Side-chain substitutions in a nanobody designed against ClpS

The target was the ATP-dependent Clp protease adaptor ClpS from Bacteroidota: MKEKSKVHESIDSGKNKIWSLTLYNDDIHTFDYVIKALIEVCGHDFVQAEQCAFITHYKGRCQVRTGEREDLKPMKERLVVKELKAIIE

The starting nanobody, numbered sequentially rather than by an antibody scheme, was: QVQLQESGGGLVQAGGSLRLSCAASGQISGILAMGWFRQAPGKEREFVALILRRSGITYYADSVQGRFTISRDNAETTVYLQMNSLKPEDTAVYYCAAGEGETYLGLNFFKYWGQGTQVTVSS

Predicted starting complex, target first:
Amino acid sequence: MKEKSKVHESIDSGKNKIWSLTLYNDDIHTFDYVIKALIEVCGHDFVQAEQCAFITHYKGRCQVRTGEREDLKPMKERLVVKELKAIIE
Amino acid sequence: QVQLQESGGGLVQAGGSLRLSCAASGQISGILAMGWFRQAPGKEREFVALILRRSGITYYADSVQGRFTISRDNAETTVYLQMNSLKPEDTAVYYCAAGEGETYLGLNFFKYWGQGTQVTVSS
């Protein structure tokens, strides 16, 4: 019965744009590693991080945060230091 | 290090119900999710349902949505599959499966499998 995680599919125009931080799948990190990283870097609770890890696994990618680009940039940089594939888009 | 034991299979008439159980034992602290798959003769094994162990969030294949319910006990060591409104096309060997947090994100998640229990739905 239960269904999908939340999605952030629309982007407003201009300087009011809401950005997305997206995590992409890889074959060099474990579920535990990714879950811990999302909690530490993106402020997820365990349930949110677990869901995002499963979405990333099955769908190839998951929006892990939204917001202003300046707020997302340090999060992206921390994920990249952990060798995770993360993009602001 | 994780053993899965299914029970509850059998023969039932169309429209009937069955409840499958799967008991997990061994080093289960690392298990993130448990689920059910099925395989009919001559067909590929297909996903049926899963439940995230700690959160209890569930996912179902479209073919069973609304008819099957996956659940777990309070100790999170046994999962159940309640199968209602059974149809002949539900006939299959049903397998319990589990995957752990040490699984690499890019690999198949479900690593542990039971031996299967036969469900036969007569018309």

None of these binders was made or assayed, and all structures and effects on binding are predictions.

The mutant L52->M + L105->F + F109->L ranked far worse than the starting nanobody, the initial parent sequence. In the parent, CDR2 residue L52 lay against the target's E50 and F54, while in CDR3, L105 nestled among target N25, F31, A53, T56 and H57, and F109 touched F31, F54 and H57. The mutant could not be placed reliably on ClpS, and no single substitution could be blamed.

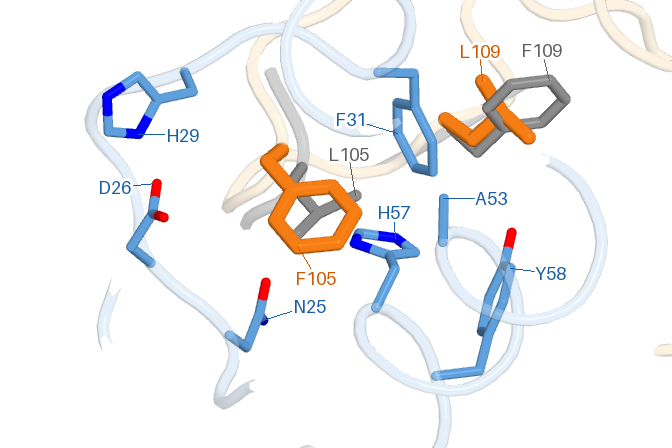
L105->F and F109->L near target F31, A53 and H57, with old side chains gray, new ones orange and target residues blue. In every panel, a dashed line is a polar contact in that particular model; the text follows the consensus of the predictions, so the two can differ.

L52->F left computed binding essentially unchanged. The ring met the same target residues as leucine, E50 and F54. Around it, binder L50 gained contact with target F54, I57 reached V47 and Y59 hydrogen-bonded to Q51, while binder L32 lost F54 and S55 lost V47. These changes may have offset one another, and the parent was kept.

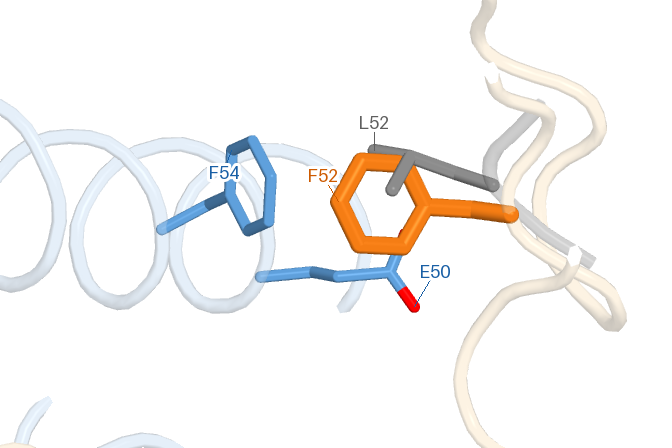
L52->F beside target E50 and F54.

A33->S, in CDR1, was strongly disfavored by the calculation. The alanine methyl group had rested on target F54, and with serine no dependable complex emerged. A hydroxyl is costly to bury without a hydrogen-bond partner, which may explain so large an effect from so small a change.

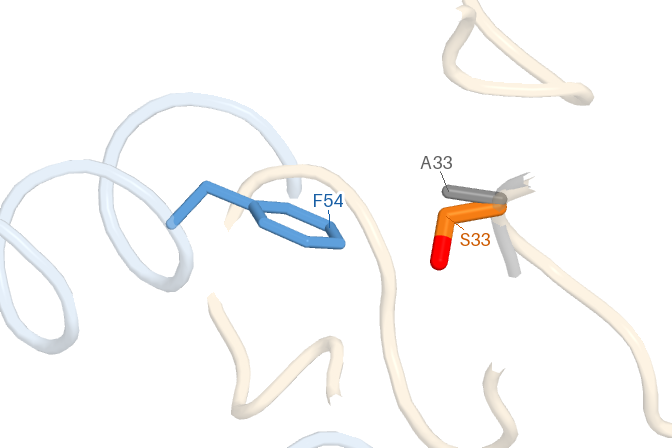
A33->S beside target F54, with the mutant superimposed on the parent's pose.

With G106->Y, computed binding fell sharply. This CDR3 glycine had formed a main-chain hydrogen bond with the backbone of target D26, and the mutant had no well-defined binding mode. Glycine permits close approaches and backbone angles that other residues resist, and the loop probably needed one or both.

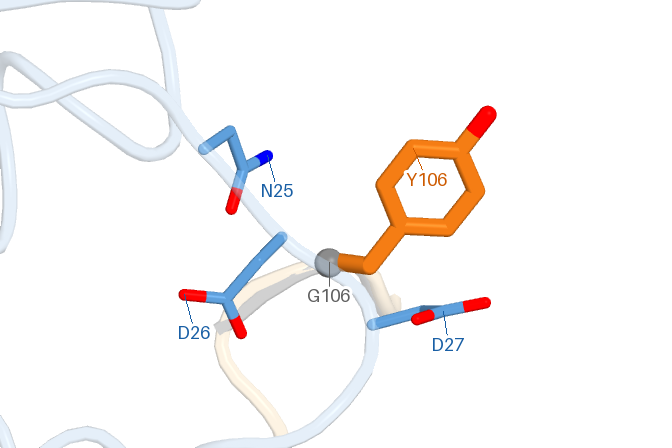
G106->Y near target N25, D26 and D27.

Y59->F + G106->I also ranked far worse, with no reliable placement on the target. Y59, in CDR2, had only grazed target Q51, whereas G106 supplied the backbone link to D26. A branched side chain at 106 was the likelier culprit, although this pair did not separate the effects.

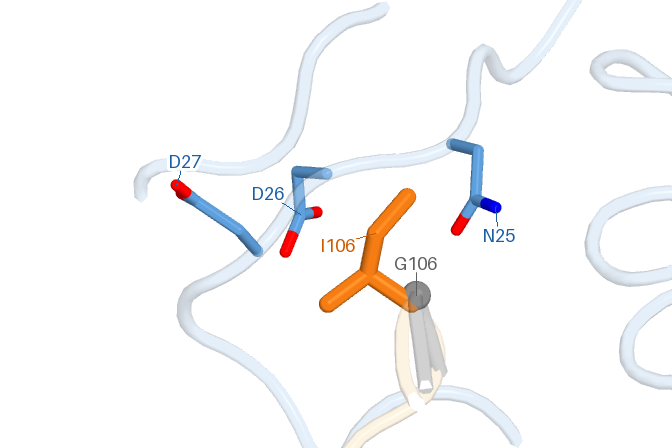
G106->I near target N25, D26 and D27.

L52->D was expected to reduce affinity greatly. Leucine had covered part of target E50 and F54, but the aspartate mutant gave no credible complex. The substitution presumably removed nonpolar surface from the phenyl ring while bringing a negative charge close to the glutamate.

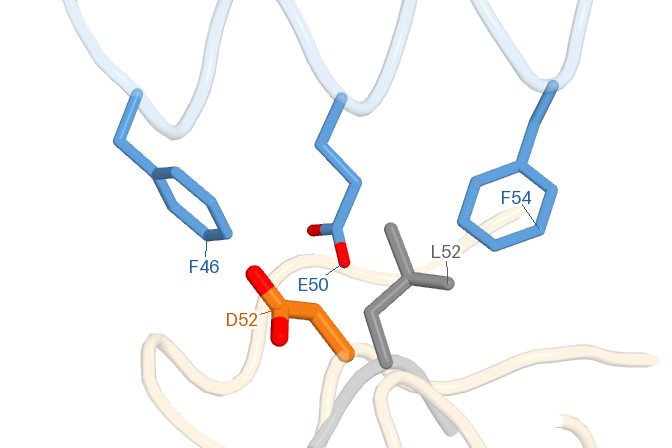
L52->D near target F46, E50 and F54.

Computed binding went down for L52->I + R54->L. Isoleucine preserved the contacts with target E50 and F54, and binder I57 gained one with V47. However, leucine at binder position 54 did not maintain the arginine's contact with target F46. The shorter reach may have mattered, though branching at 52 could also have contributed.

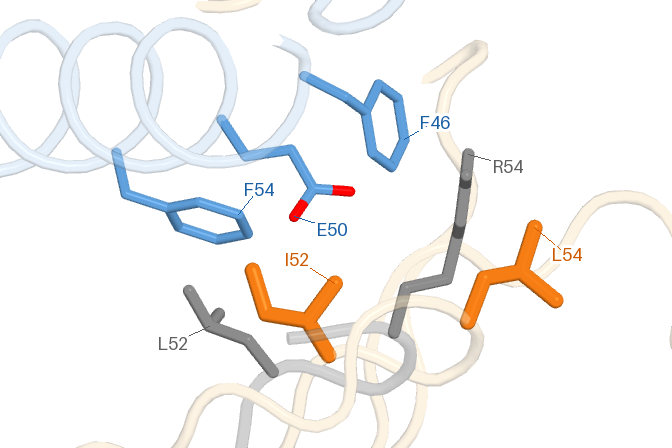
L52->I and R54->L near target F46, E50 and F54.

On its own, Y59->F ranked worse than the parent. Without the hydroxyl, the faint contact with target Q51 disappeared, although binder L32 picked up contacts with target I35 and E50. These changes did not clearly account for the decline.

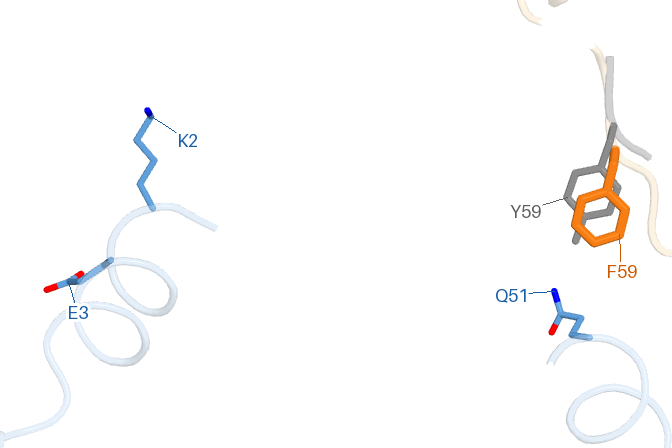
Y59->F with target Q51, K2 and E3.

The calculation disfavored Y104->H. The CDR3 tyrosine had lain along target loop residues I28, H29 and T30. Histidine kept T30 and hydrogen-bonded to the I28 backbone, but no longer packed against I28 or H29. The new bond apparently did not repay the loss of the broader ring.

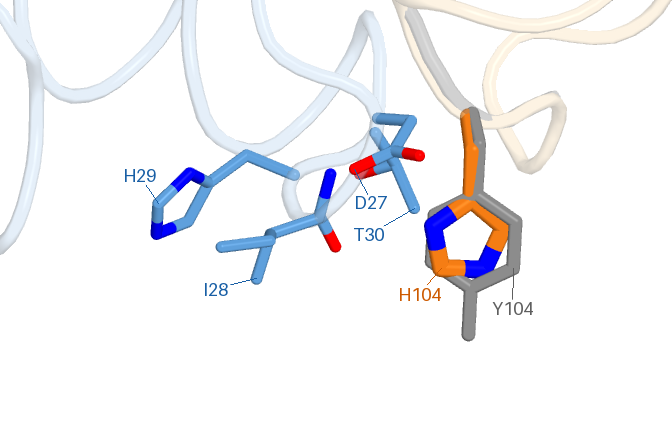
Y104->H along target I28, H29 and T30.

L50->Y + Y59->H + Y104->D lowered computed binding drastically and left the position of the nanobody uncertain. Binder L50 and Y59 had merely brushed target Y58 and Q51, respectively. Replacing the ring of Y104 with a small acid, near target D27, was a plausible cause, but the other substitutions could have shared in it.

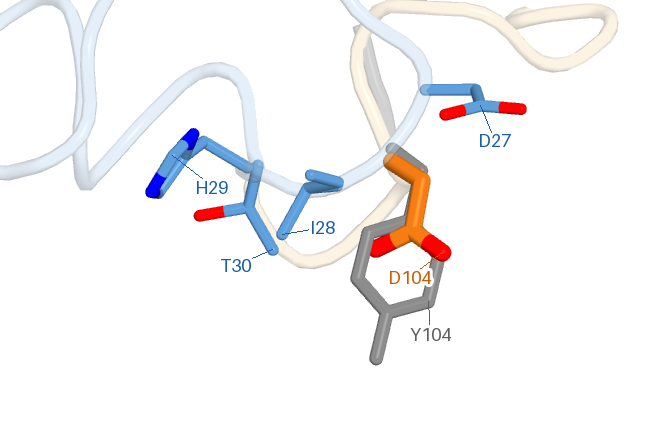
Y104->D near target D27, I28, H29 and T30.

A large loss of affinity was predicted for L105->Y. Besides filling the pocket lined by target F31, A53, T56 and H57, the leucine had used its backbone to hydrogen-bond with H29 and H57. Tyrosine yielded no convincing complex. Together with the earlier mutant containing phenylalanine here, this suggested that the pocket accommodated rigid aromatic rings poorly.

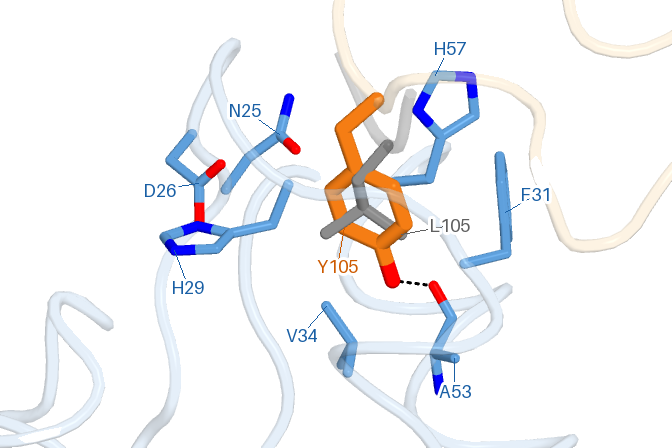
L105->Y among target N25, H29, F31, V34, A53 and H57.

L105->M was expected to enhance affinity, and it became the parent sequence. Methionine retained the backbone bonds to target H29 and H57 and the packing against F31, A53, T56 and H57. It added contacts with T30 and V34 and a backbone hydrogen bond involving N25, while binder F109 lost touch with H57. A slender, flexible chain probably reached farther into the pocket without the width of a ring.

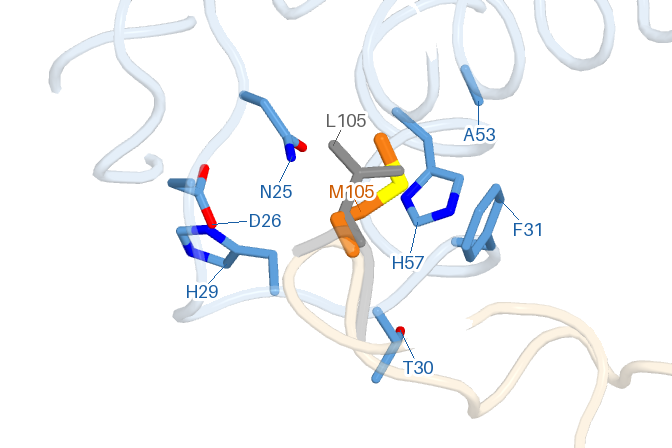
L105->M among target N25, H29, T30, F31, A53 and H57.

L107->R + F109->L ranked better than this new parent, and both substitutions were carried forward. In CDR3, L107 had scarcely met target H57, whereas arginine formed a salt bridge with D27. Leucine at 109 kept the contacts with target F31 and F54. In addition, binder L50 and Y59 settled against F54, and the S55 backbone hydrogen-bonded to target E50. The charge pair offered a reasonable explanation, but its contribution was not isolated.

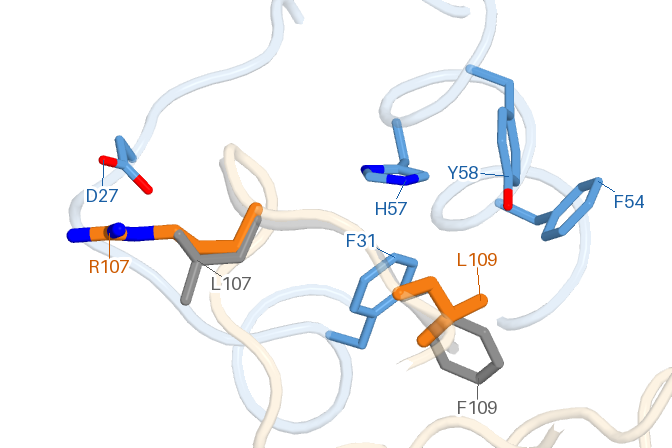
L107->R and F109->L near target D27, F31, F54 and H57.

Computed binding dropped steeply with L52->G + R107->Y + L109->R, for which no trustworthy complex was found. Glycine removed the side chain that met target E50 and F54, tyrosine gave up the charge that paired with D27, and arginine put a charge where leucine had touched F31 and F54. Any of these could have been damaging.

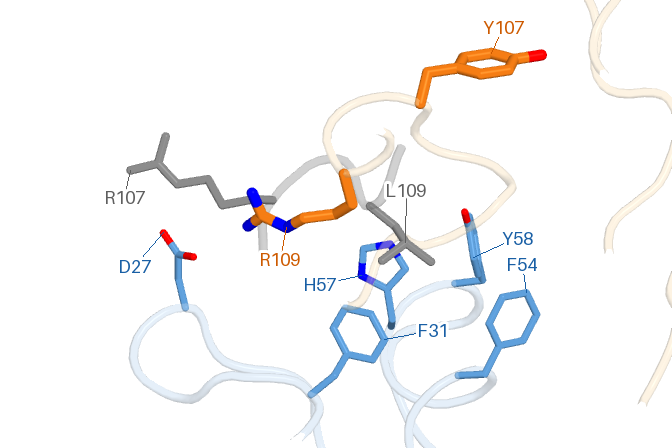
R107->Y and L109->R near target D27, F31 and F54, with the mutant overlaid on the parent's pose.

L50->S + G106->E was heavily disfavored. The nanobody shifted on the target, and neither new residue held a persistent contact. Binder L50 had packed against target F54, and G106 had bonded to the D26 backbone. Serine offered little nonpolar surface, and glutamate may have been both too large and wrongly charged for the loop bearing D26 and D27.

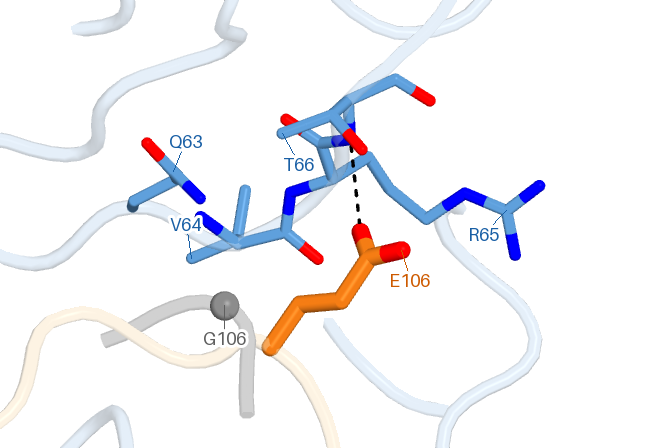
G106->E with target Q63, V64, R65 and T66, the parent being superimposed on the mutant's pose.

The mutant T103->I + L109->E ranked far below the parent and lacked a reliable binding mode. CDR3 residue T103 had both touched target F31 and paired with its backbone, while L109 had lain against F31 and F54. A carboxylate between those rings was probably costly, though the effect of isoleucine remained unresolved.

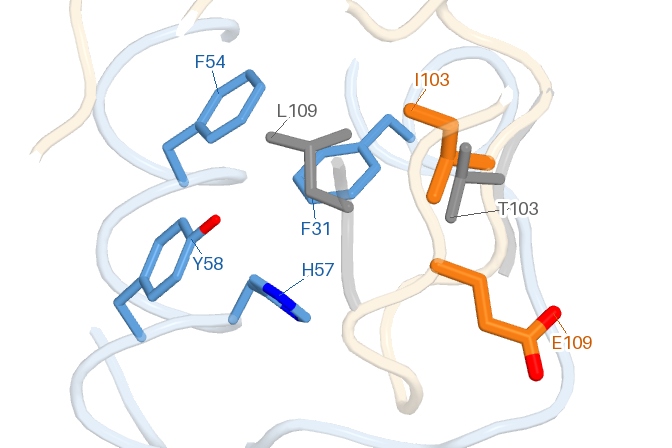
T103->I and L109->E near target F31, F54 and H57.

L52->E + M105->I + G106->L was predicted to weaken binding severely, and again no clear complex resulted. The mutant put an acid beside target E50, a branched residue in the pocket that methionine had filled, and a side chain at the glycine that bonded to D26. Each was a plausible liability.

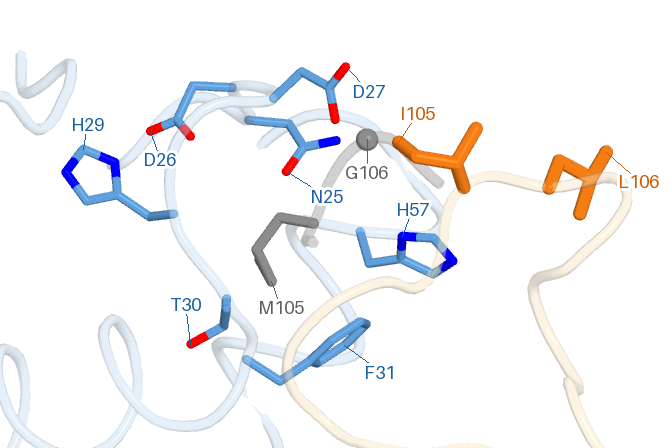
M105->I and G106->L near target D26, H29, F31 and H57, with the mutant overlaid on the parent's pose.

Computed binding went up with M34->I + L52->F + E102->T, which became the parent sequence. Binder position 34, in CDR1, had no lasting target contact with either side chain, and F52 met target E50 and F54 as leucine had. In CDR3, E102 had placed a negative charge near target D32, whereas neutral threonine only skimmed T30 and D32. The gain came although binder S55 lost its V47 contact and its backbone bond to E50, and M105 lost T30. Since L52->F had been neutral in an earlier parent, relief of repulsion was an attractive explanation, but an unproven one.

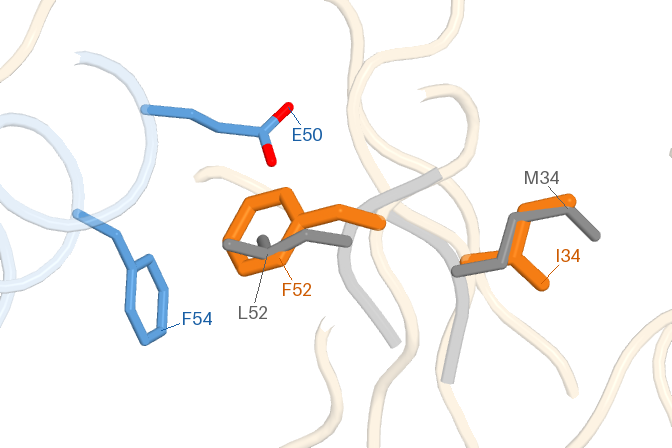
L52->F and M34->I, shown with target E50 and F54.

L50->Y + R54->G + T102->R ranked much worse than that parent. Tyrosine still lay against target F54, but glycine abandoned target F46. Arginine at 102 only grazed T30 and D32, forming no salt bridge, and binder R107 lost its salt bridge with D27. The lost contacts may explain the decline, which could not be assigned to one substitution.

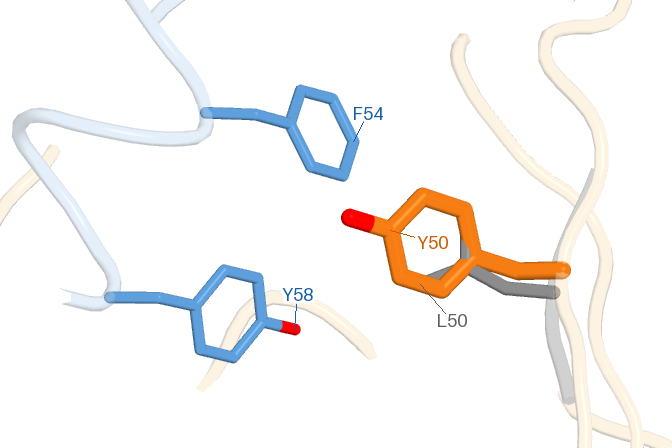
L50->Y beside target F54 and Y58.

The best design carried M34->I + L52->F + E102->T + L105->M + L107->R + F109->L. It ranked far better than the starting nanobody and had a confidently predicted interface.

Its sequence was: QVQLQESGGGLVQAGGSLRLSCAASGQISGILAIGWFRQAPGKEREFVALIFRRSGITYYADSVQGRFTISRDNAETTVYLQMNSLKPEDTAVYYCAAGEGTTYMGRNLFKYWGQGTQVTVSS

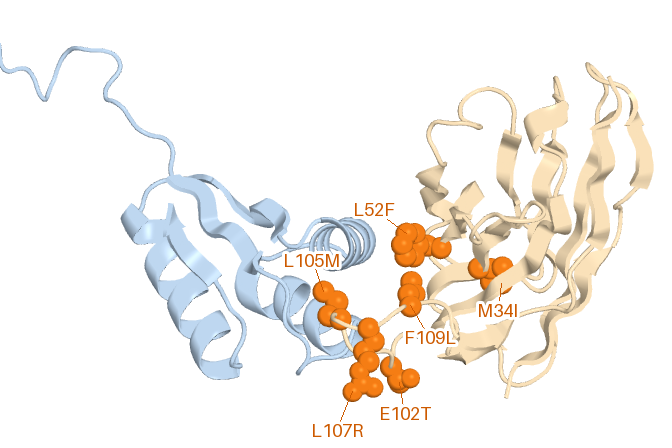
The final complex, with the target pale blue, the nanobody pale orange and the substituted side chains as orange spheres.

Overall, the predictions favored a CDR3 whose backbone, at 101, 103, 105 and 106, hydrogen-bonded along the target segment from N25 to D32. At binder position 105 they preferred methionine to leucine and disfavored aromatic rings in the pocket formed by target F31, V34, A53, T56 and H57. Position 104 did best with tyrosine spread over target I28 to T30, and every mutant that replaced G106 ranked far worse. Arginine at 107, opposite target D27, and a neutral residue at 102, near D32, were favored, though only in combination with other substitutions.

Around target F31 and F54, the calculation favored nonpolar side chains: alanine at binder position 33, leucine at 50, and leucine or phenylalanine at 52 and 109. It also favored keeping binder Y59, and R54 against target F46. The changes to avoid were a hydroxyl at 33, an acid at 52 and, on the less direct evidence of combined substitutions, a charge of either sign at 109.